# Fitting a minibinder to a grapevine RNase H-like protein

How can a small protein cover a helix that displays oily methionine, valine and aromatic side chains right beside charged ones? It must shield the nonpolar surface from water without leaving buried charges unpaired. The target here is a reverse transcriptase RNase H-like domain-containing protein from Vitis vinifera, possibly just one domain of it.

Target sequence: MQPPILSSPLPGEKLYMYLAVSEWAISAVLFRCLSRKEEKPIYYVSRALADVETRYSKMELTALALRSAAQKLCPYFQAHPVVVLTDQPLCNILHKPDLTGRMLQWAIELSEYGIEFQPRLSMKGQVMADFMLEYSRRST

Starting two-helix binder: PTALERLEKVYRRHRRESNERAARTLADGSASLADKREAVQDNKDFLKELDELFGMFEALLRAQ

All structures and changes in binding described here come from computer prediction, with no laboratory measurement. Each variant is built on the running best, initially the starting design, and its substitutions are carried forward only if it scores higher. The binder has 64 residues, so higher numbers belong to the target; lower-numbered target residues are identified as such.

## Variant 1

Q: His14 touches Val127 and hydrogen-bonds to Asp130, while Leu60 rests on the target's Met1 and Tyr135. What do H14L and L60Y do?

A: The variant scores far below the starting design and cannot be placed reliably on the target. Leucine cannot make histidine's hydrogen bond, though the bulkier tyrosine could also be responsible.

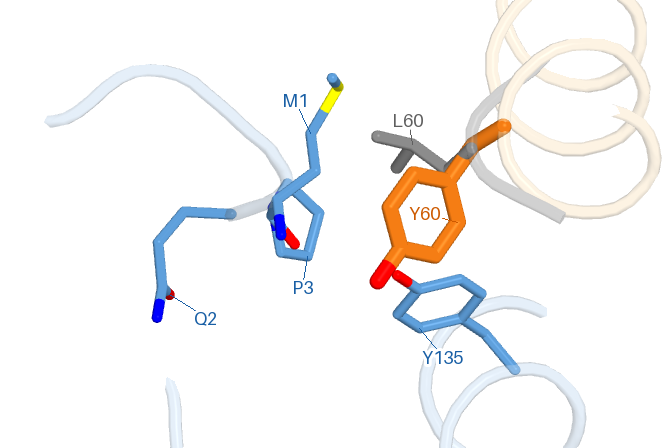
L60Y, laid onto the earlier pose near the target's Met1 and Tyr135, with the old side chain gray, the new one orange and target residues blue. Only one of the repeated predictions is pictured each time, with dashes for its possible hydrogen bonds; a bond that most other predictions lack is treated as absent in the text.

## Variant 2

Q: Arg21 lies against Met123, and Glu49 forms a salt bridge with Lys124. What happens when R21Q and E49Q remove both binder charges?

A: Predicted binding is essentially unchanged, so the starting design stays. Gln21 has no lasting contact, and Gln49 touches Lys124 without a salt bridge, suggesting that neither charge is essential.

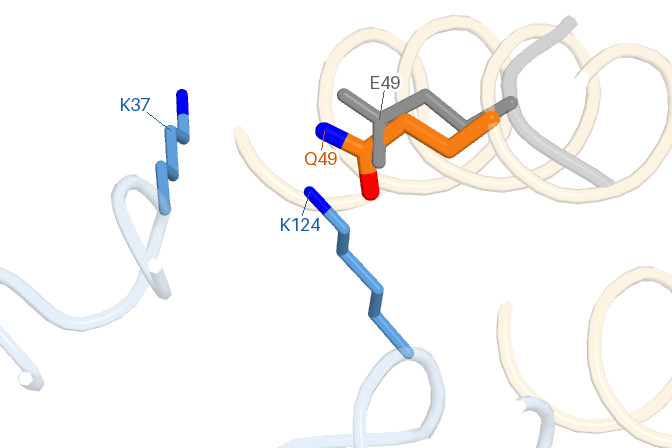
E49Q beside the target's Lys37 and Lys124.

## Variant 3

Q: Val10 sits against Asp130, Phe131 and Glu134, and Tyr11 against Phe131. How do V10K and Y11R fare?

A: They are predicted to boost binding, and both enter the running best. Lys10 keeps valine's neighbors and adds a salt bridge to Glu134, while Arg11 only grazes Phe131. Positive charge probably suits this acidic stretch, although the two substitutions' effects cannot be separated.

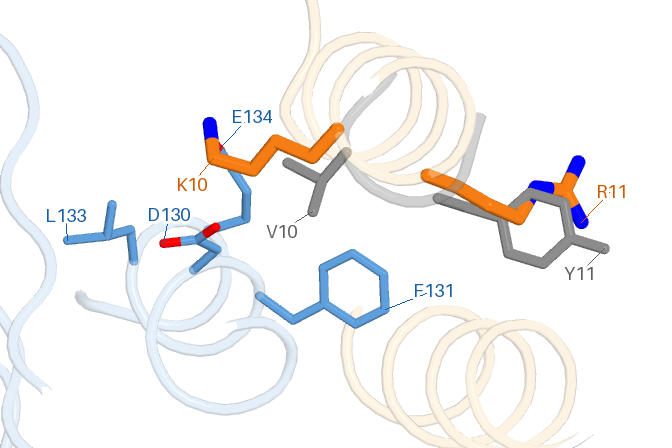
V10K and Y11R with the target's Asp130, Phe131 and Glu134.

## Variant 4

Q: Phe54 contacts Phe131, and the terminal Gln64 contacts Tyr135. What follows from F54M and Q64L?

A: The pair is computed to be strongly unfavorable. Both new residues keep those partners, but Leu50 loses Phe131, Leu61 loses Glu134 and Arg21 loses Met123, while new hydrogen bonds appear elsewhere. The ring of Phe54 may help organize the packing around Phe131.

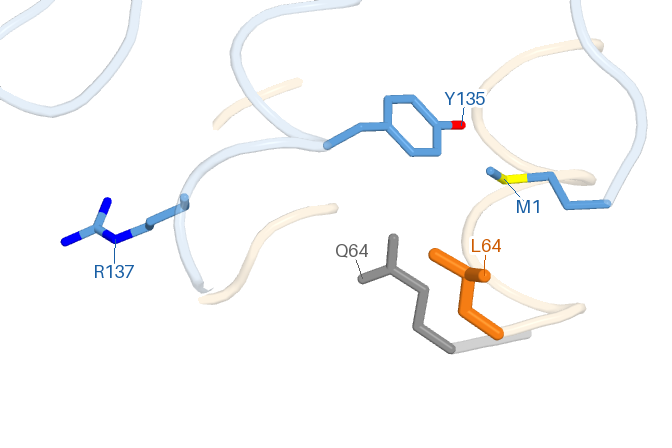
Q64L near the target's Tyr135 and Arg137.

## Variant 5

Q: Arg11 brushes Phe131, and Asp42 forms a salt bridge with the target's Lys37. What comes of R11G and D42K?

A: This variant scores far below the running best, with no dependable bound arrangement. Glycine may loosen the first helix, and Lys42 may repel the target's lysine.

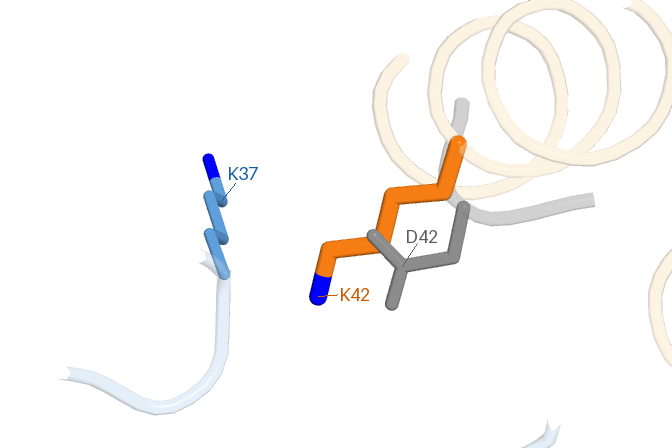
D42K beside the target's Lys37.

## Variant 6

Q: Phe54 meets Phe131, and Leu60 meets Tyr135. What is the effect of F54Q and L60M?

A: Together they are predicted to diminish binding. Met60 still reaches Tyr135, but Gln54 makes only marginal contact with Phe131. A polar amide is plausibly a poorer neighbor for that ring than another phenylalanine.

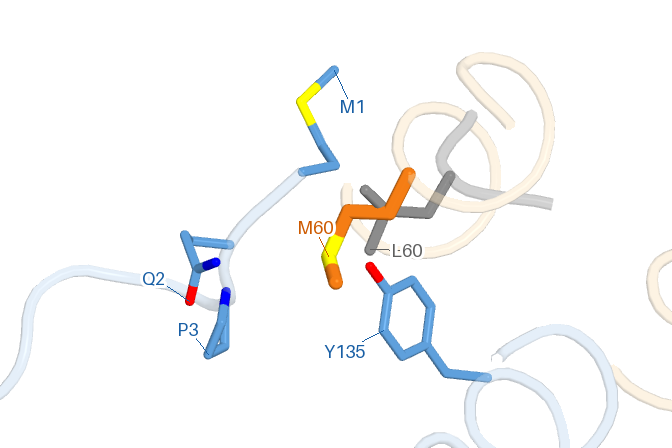
L60M near the target's Pro3 and Tyr135.

## Variant 7

Q: His14 touches Val127 and hydrogen-bonds to Asp130, while Leu53 covers Val127 and Phe131. How does the design respond to H14M and L53A?

A: It scores far below the running best, and its position on the target becomes uncertain. Losing the histidine's hydrogen bond is one possible cause, but the alanine's share is not isolated.

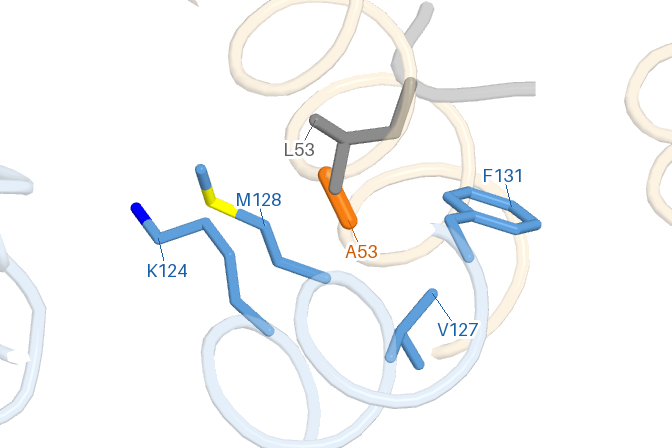
L53A with the target's Val127, Met128 and Phe131.

## Variant 8

Q: Leu7 leans on Phe131 and Glu134, and His14 engages Val127 and Asp130. What about L7P with H14A?

A: The combination is computed to be highly unfavorable, and no trustworthy complex emerges. Proline tends to break helices and alanine's side chain cannot hydrogen-bond to Asp130, so either could account for it.

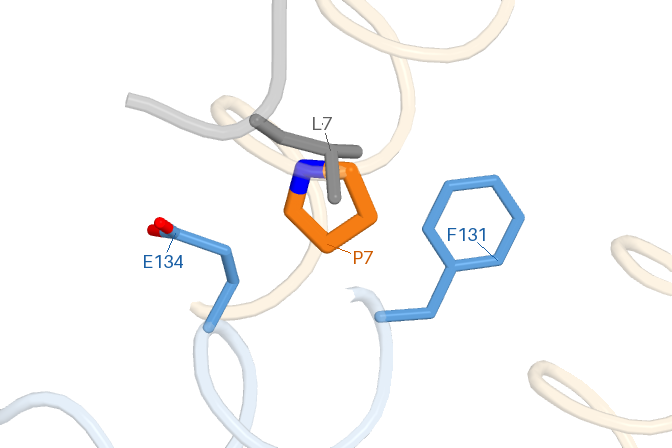
L7P beside the target's Phe131 and Glu134.

## Variant 9

Q: Leu7 contacts Phe131 and Glu134, while Glu49 now only skims Lys124. What happens when L7G and E49D shrink both?

A: The variant scores above the running best and replaces it. Gly7 scarcely meets the target, Asp49 settles against Lys124, and the binder shifts. Arg6 gains hydrogen bonds to the backbone of Glu134 and Arg137, while Arg21 loses Met123 and Asp42 loses its salt bridge. Removing bulk may permit a better seating that outweighs glycine's usual cost in a helix.

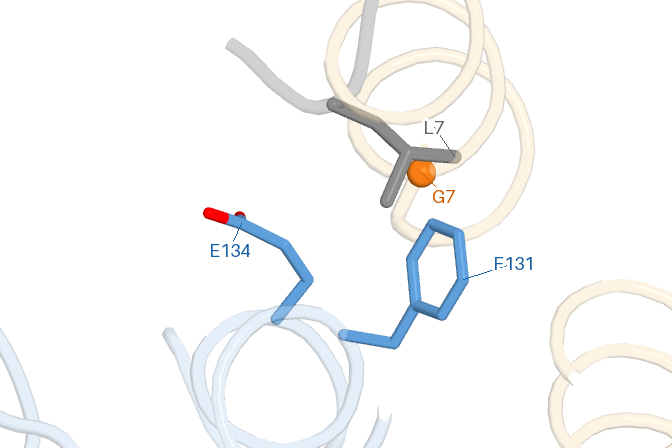
L7G beside the target's Phe131 and Glu134.

## Variant 10

Q: Leu50 touches Phe131, and Leu60 now lies among the target's Tyr44, Met132 and Tyr135. What do L50A and L60F bring?

A: They are predicted to diminish binding sharply, leaving no reliable placement. Alanine may be too short to support Phe131, or the new ring may crowd its neighbors; this variant alone cannot distinguish the two.

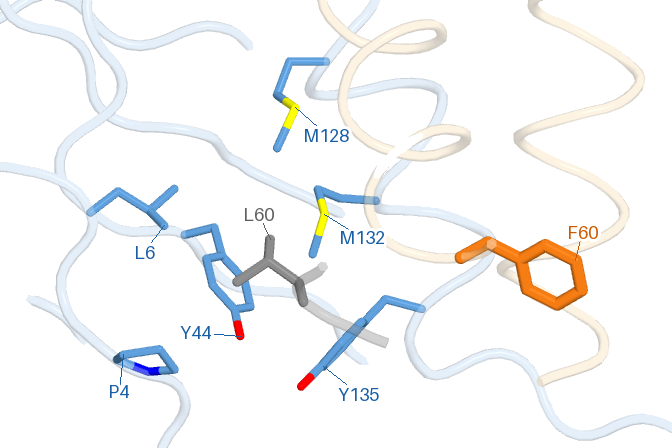
L60F, laid onto the earlier pose among the target's Tyr44, Met132 and Tyr135.

## Variant 11

Q: Arg11 now rests on Phe131, and Leu60 on the target's Tyr44, Met132 and Tyr135. How do R11L and L60V compare?

A: Their variant scores far below the running best. Leu11 retains Phe131, while Val60 trades Met132 for the target's Pro3. Leu50 moves from Phe131 to Val127, which Phe46 no longer touches. Disturbed central packing may explain the drop.

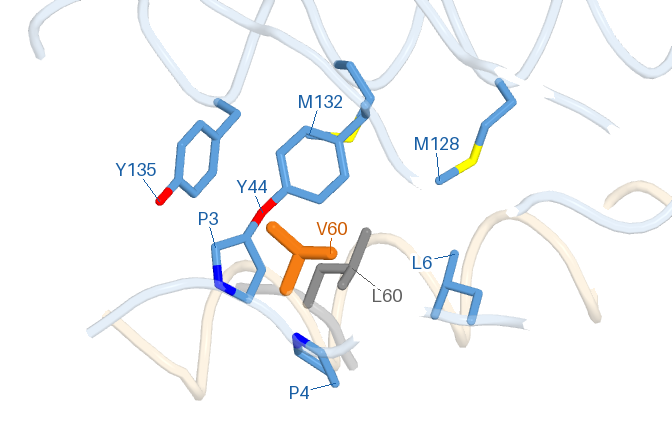
L60V with the target's Pro3, Tyr44, Met132 and Tyr135.

## Variant 12

Q: Lys10 touches Phe131, pairs with Asp130 and Glu134, and hydrogen-bonds to the Asp130 backbone; Asp49 contacts Lys124. What if K10V and D49E restore the original residues?

A: The reversal is computed to be unfavorable. Glu49 still touches Lys124, and Val10 keeps the packing but none of lysine's polar bonds, which seems the likelier cost.

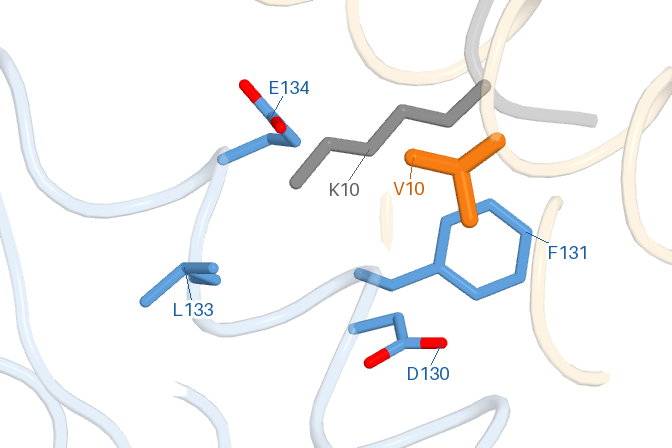
K10V with the target's Asp130, Phe131 and Glu134.

## Variant 13

Q: Lys10 bridges Asp130 and Glu134, and Phe46 covers Met123 and Val127. Where do K10A and F46I lead?

A: The design scores far below the running best, without a credible docked position. Alanine gives up the salt bridges, and isoleucine may cover the nonpolar patch less well than a ring.

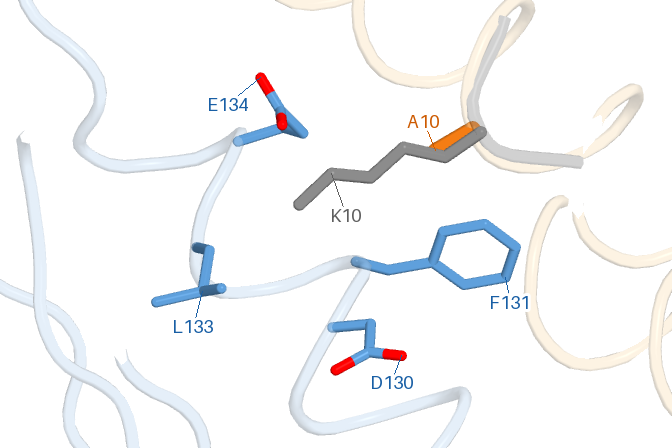
K10A near the target's Asp130 and Glu134.

## Variant 14

Q: Lys10 pairs with Asp130 and Glu134, while Gln64 touches Tyr135 and hydrogen-bonds to its backbone. What results from the conservative substitutions K10R and Q64N?

A: They are predicted to diminish binding. Arg10 keeps the backbone hydrogen bond and the Glu134 salt bridge, but neither it nor Arg13 now forms a salt bridge with Asp130. Asn64 hydrogen-bonds to Tyr135 without packing against it. Side-chain reach and shape may matter at both positions.

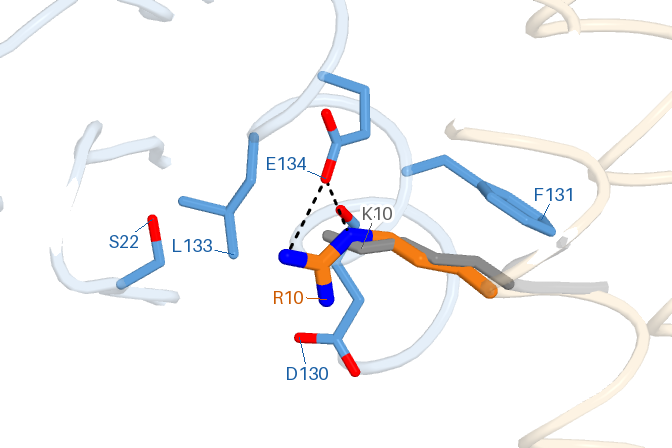
K10R with the target's Asp130, Leu133 and Glu134.

## Variant 15

Q: Leu53 contacts Lys124, Val127, Met128 and Phe131, and Leu60 contacts the target's Tyr44, Met132 and Tyr135. What do L53A and L60F do together?

A: The pair is computed to be favorable and is carried forward. Ala53 loses only Lys124, which forms a salt bridge with Glu52. Phe60 adds the target's Pro3 and Met56 reaches the target's Phe31, although His14 leaves Val127 and Arg13 loses its bridge to Asp130.

A smaller residue at 53 may let the helix accommodate a larger one at 60. Both substitutions appeared in unfavorable variants, which casts suspicion on their partners there, H14M and L50A, though the surrounding sequence may also matter.

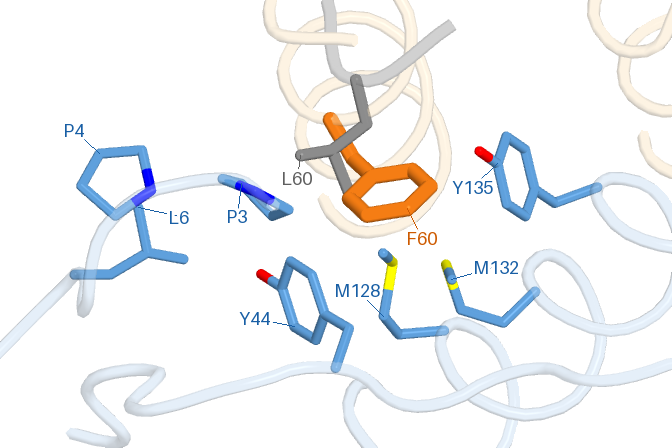
L60F among the target's Pro3, Tyr44, Met132 and Tyr135.

## Variant 16

Q: Ala3 lightly touches Glu134 and Tyr135, and Phe60 sits among the target's Pro3, Tyr44, Met132 and Tyr135. How do A3I and F60H perform?

A: The result scores far below the running best. Ile3 contacts Tyr135, while His60 keeps both tyrosines and gains the target's Leu6 but loses its Pro3 and Met132. Met56 and Phe57 also lose some packing. Despite new hydrogen bonds to Tyr135 elsewhere, a polar ring probably suits this oily patch poorly.

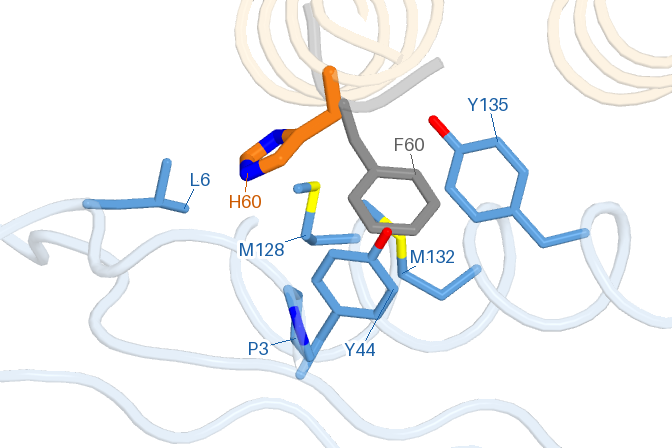
F60H with the target's Leu6, Tyr44, Met132 and Tyr135.

## Variant 17

Q: Phe57 spans Met128, Phe131 and Met132, and Gln64 touches and hydrogen-bonds to Tyr135. What happens with F57L and Q64W?

A: They are predicted to diminish binding greatly, and the bound arrangement is unresolved. Leucine may underfill the space between the methionines, or tryptophan may fit poorly beside Tyr135.

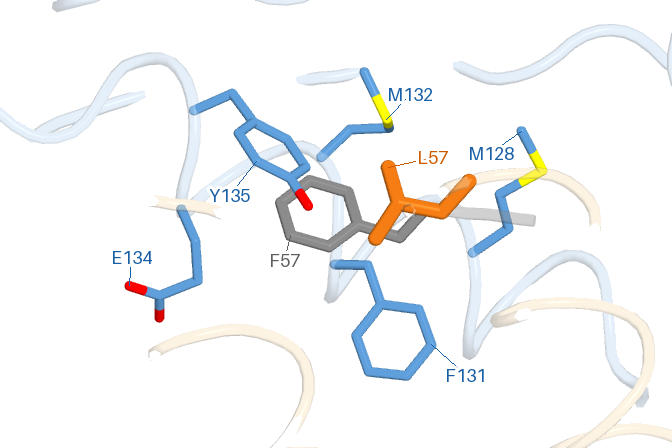
F57L with the target's Met128, Phe131 and Met132.

## What this target wants

Variant 15 is the overall best. Carrying L7G, V10K, Y11R, E49D, L53A and L60F, it scores far above the start and has a confidently predicted interface.

Final sequence: PTALERGEKKRRRHRRESNERAARTLADGSASLADKREAVQDNKDFLKDLDEAFGMFEAFLRAQ

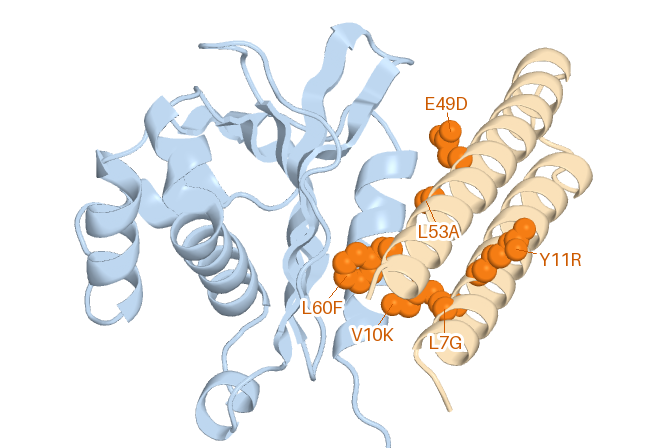
The final complex, with the target pale blue, the binder pale orange and side chains that differ from the start as orange spheres.

The predictions favor a nonpolar face on the binder's second helix: Phe46 over Met123 and Val127, Leu50 and Phe54 against Phe131, and Phe57 across Met128, Phe131 and Met132. They also favor a small Ala53 combined with Phe60, whose ring meets the target's Pro3, Tyr44, Met132 and Tyr135.

Around this core, they favor complementary polar groups. Lys10 pairs with Asp130 and Glu134, Arg6 with Glu134, and Glu52 with Lys124, while His14 and Gln64 hydrogen-bond to Asp130 and Tyr135, respectively. Arg11 lies along Phe131, and Gly7 is favored together with Asp49.

Because substitutions came in pairs, the warnings are tentative. The predictions argue against replacing Lys10 or His14, trimming positions 46, 50, 54 or 57, putting proline in the first helix, or placing a polar ring at position 60.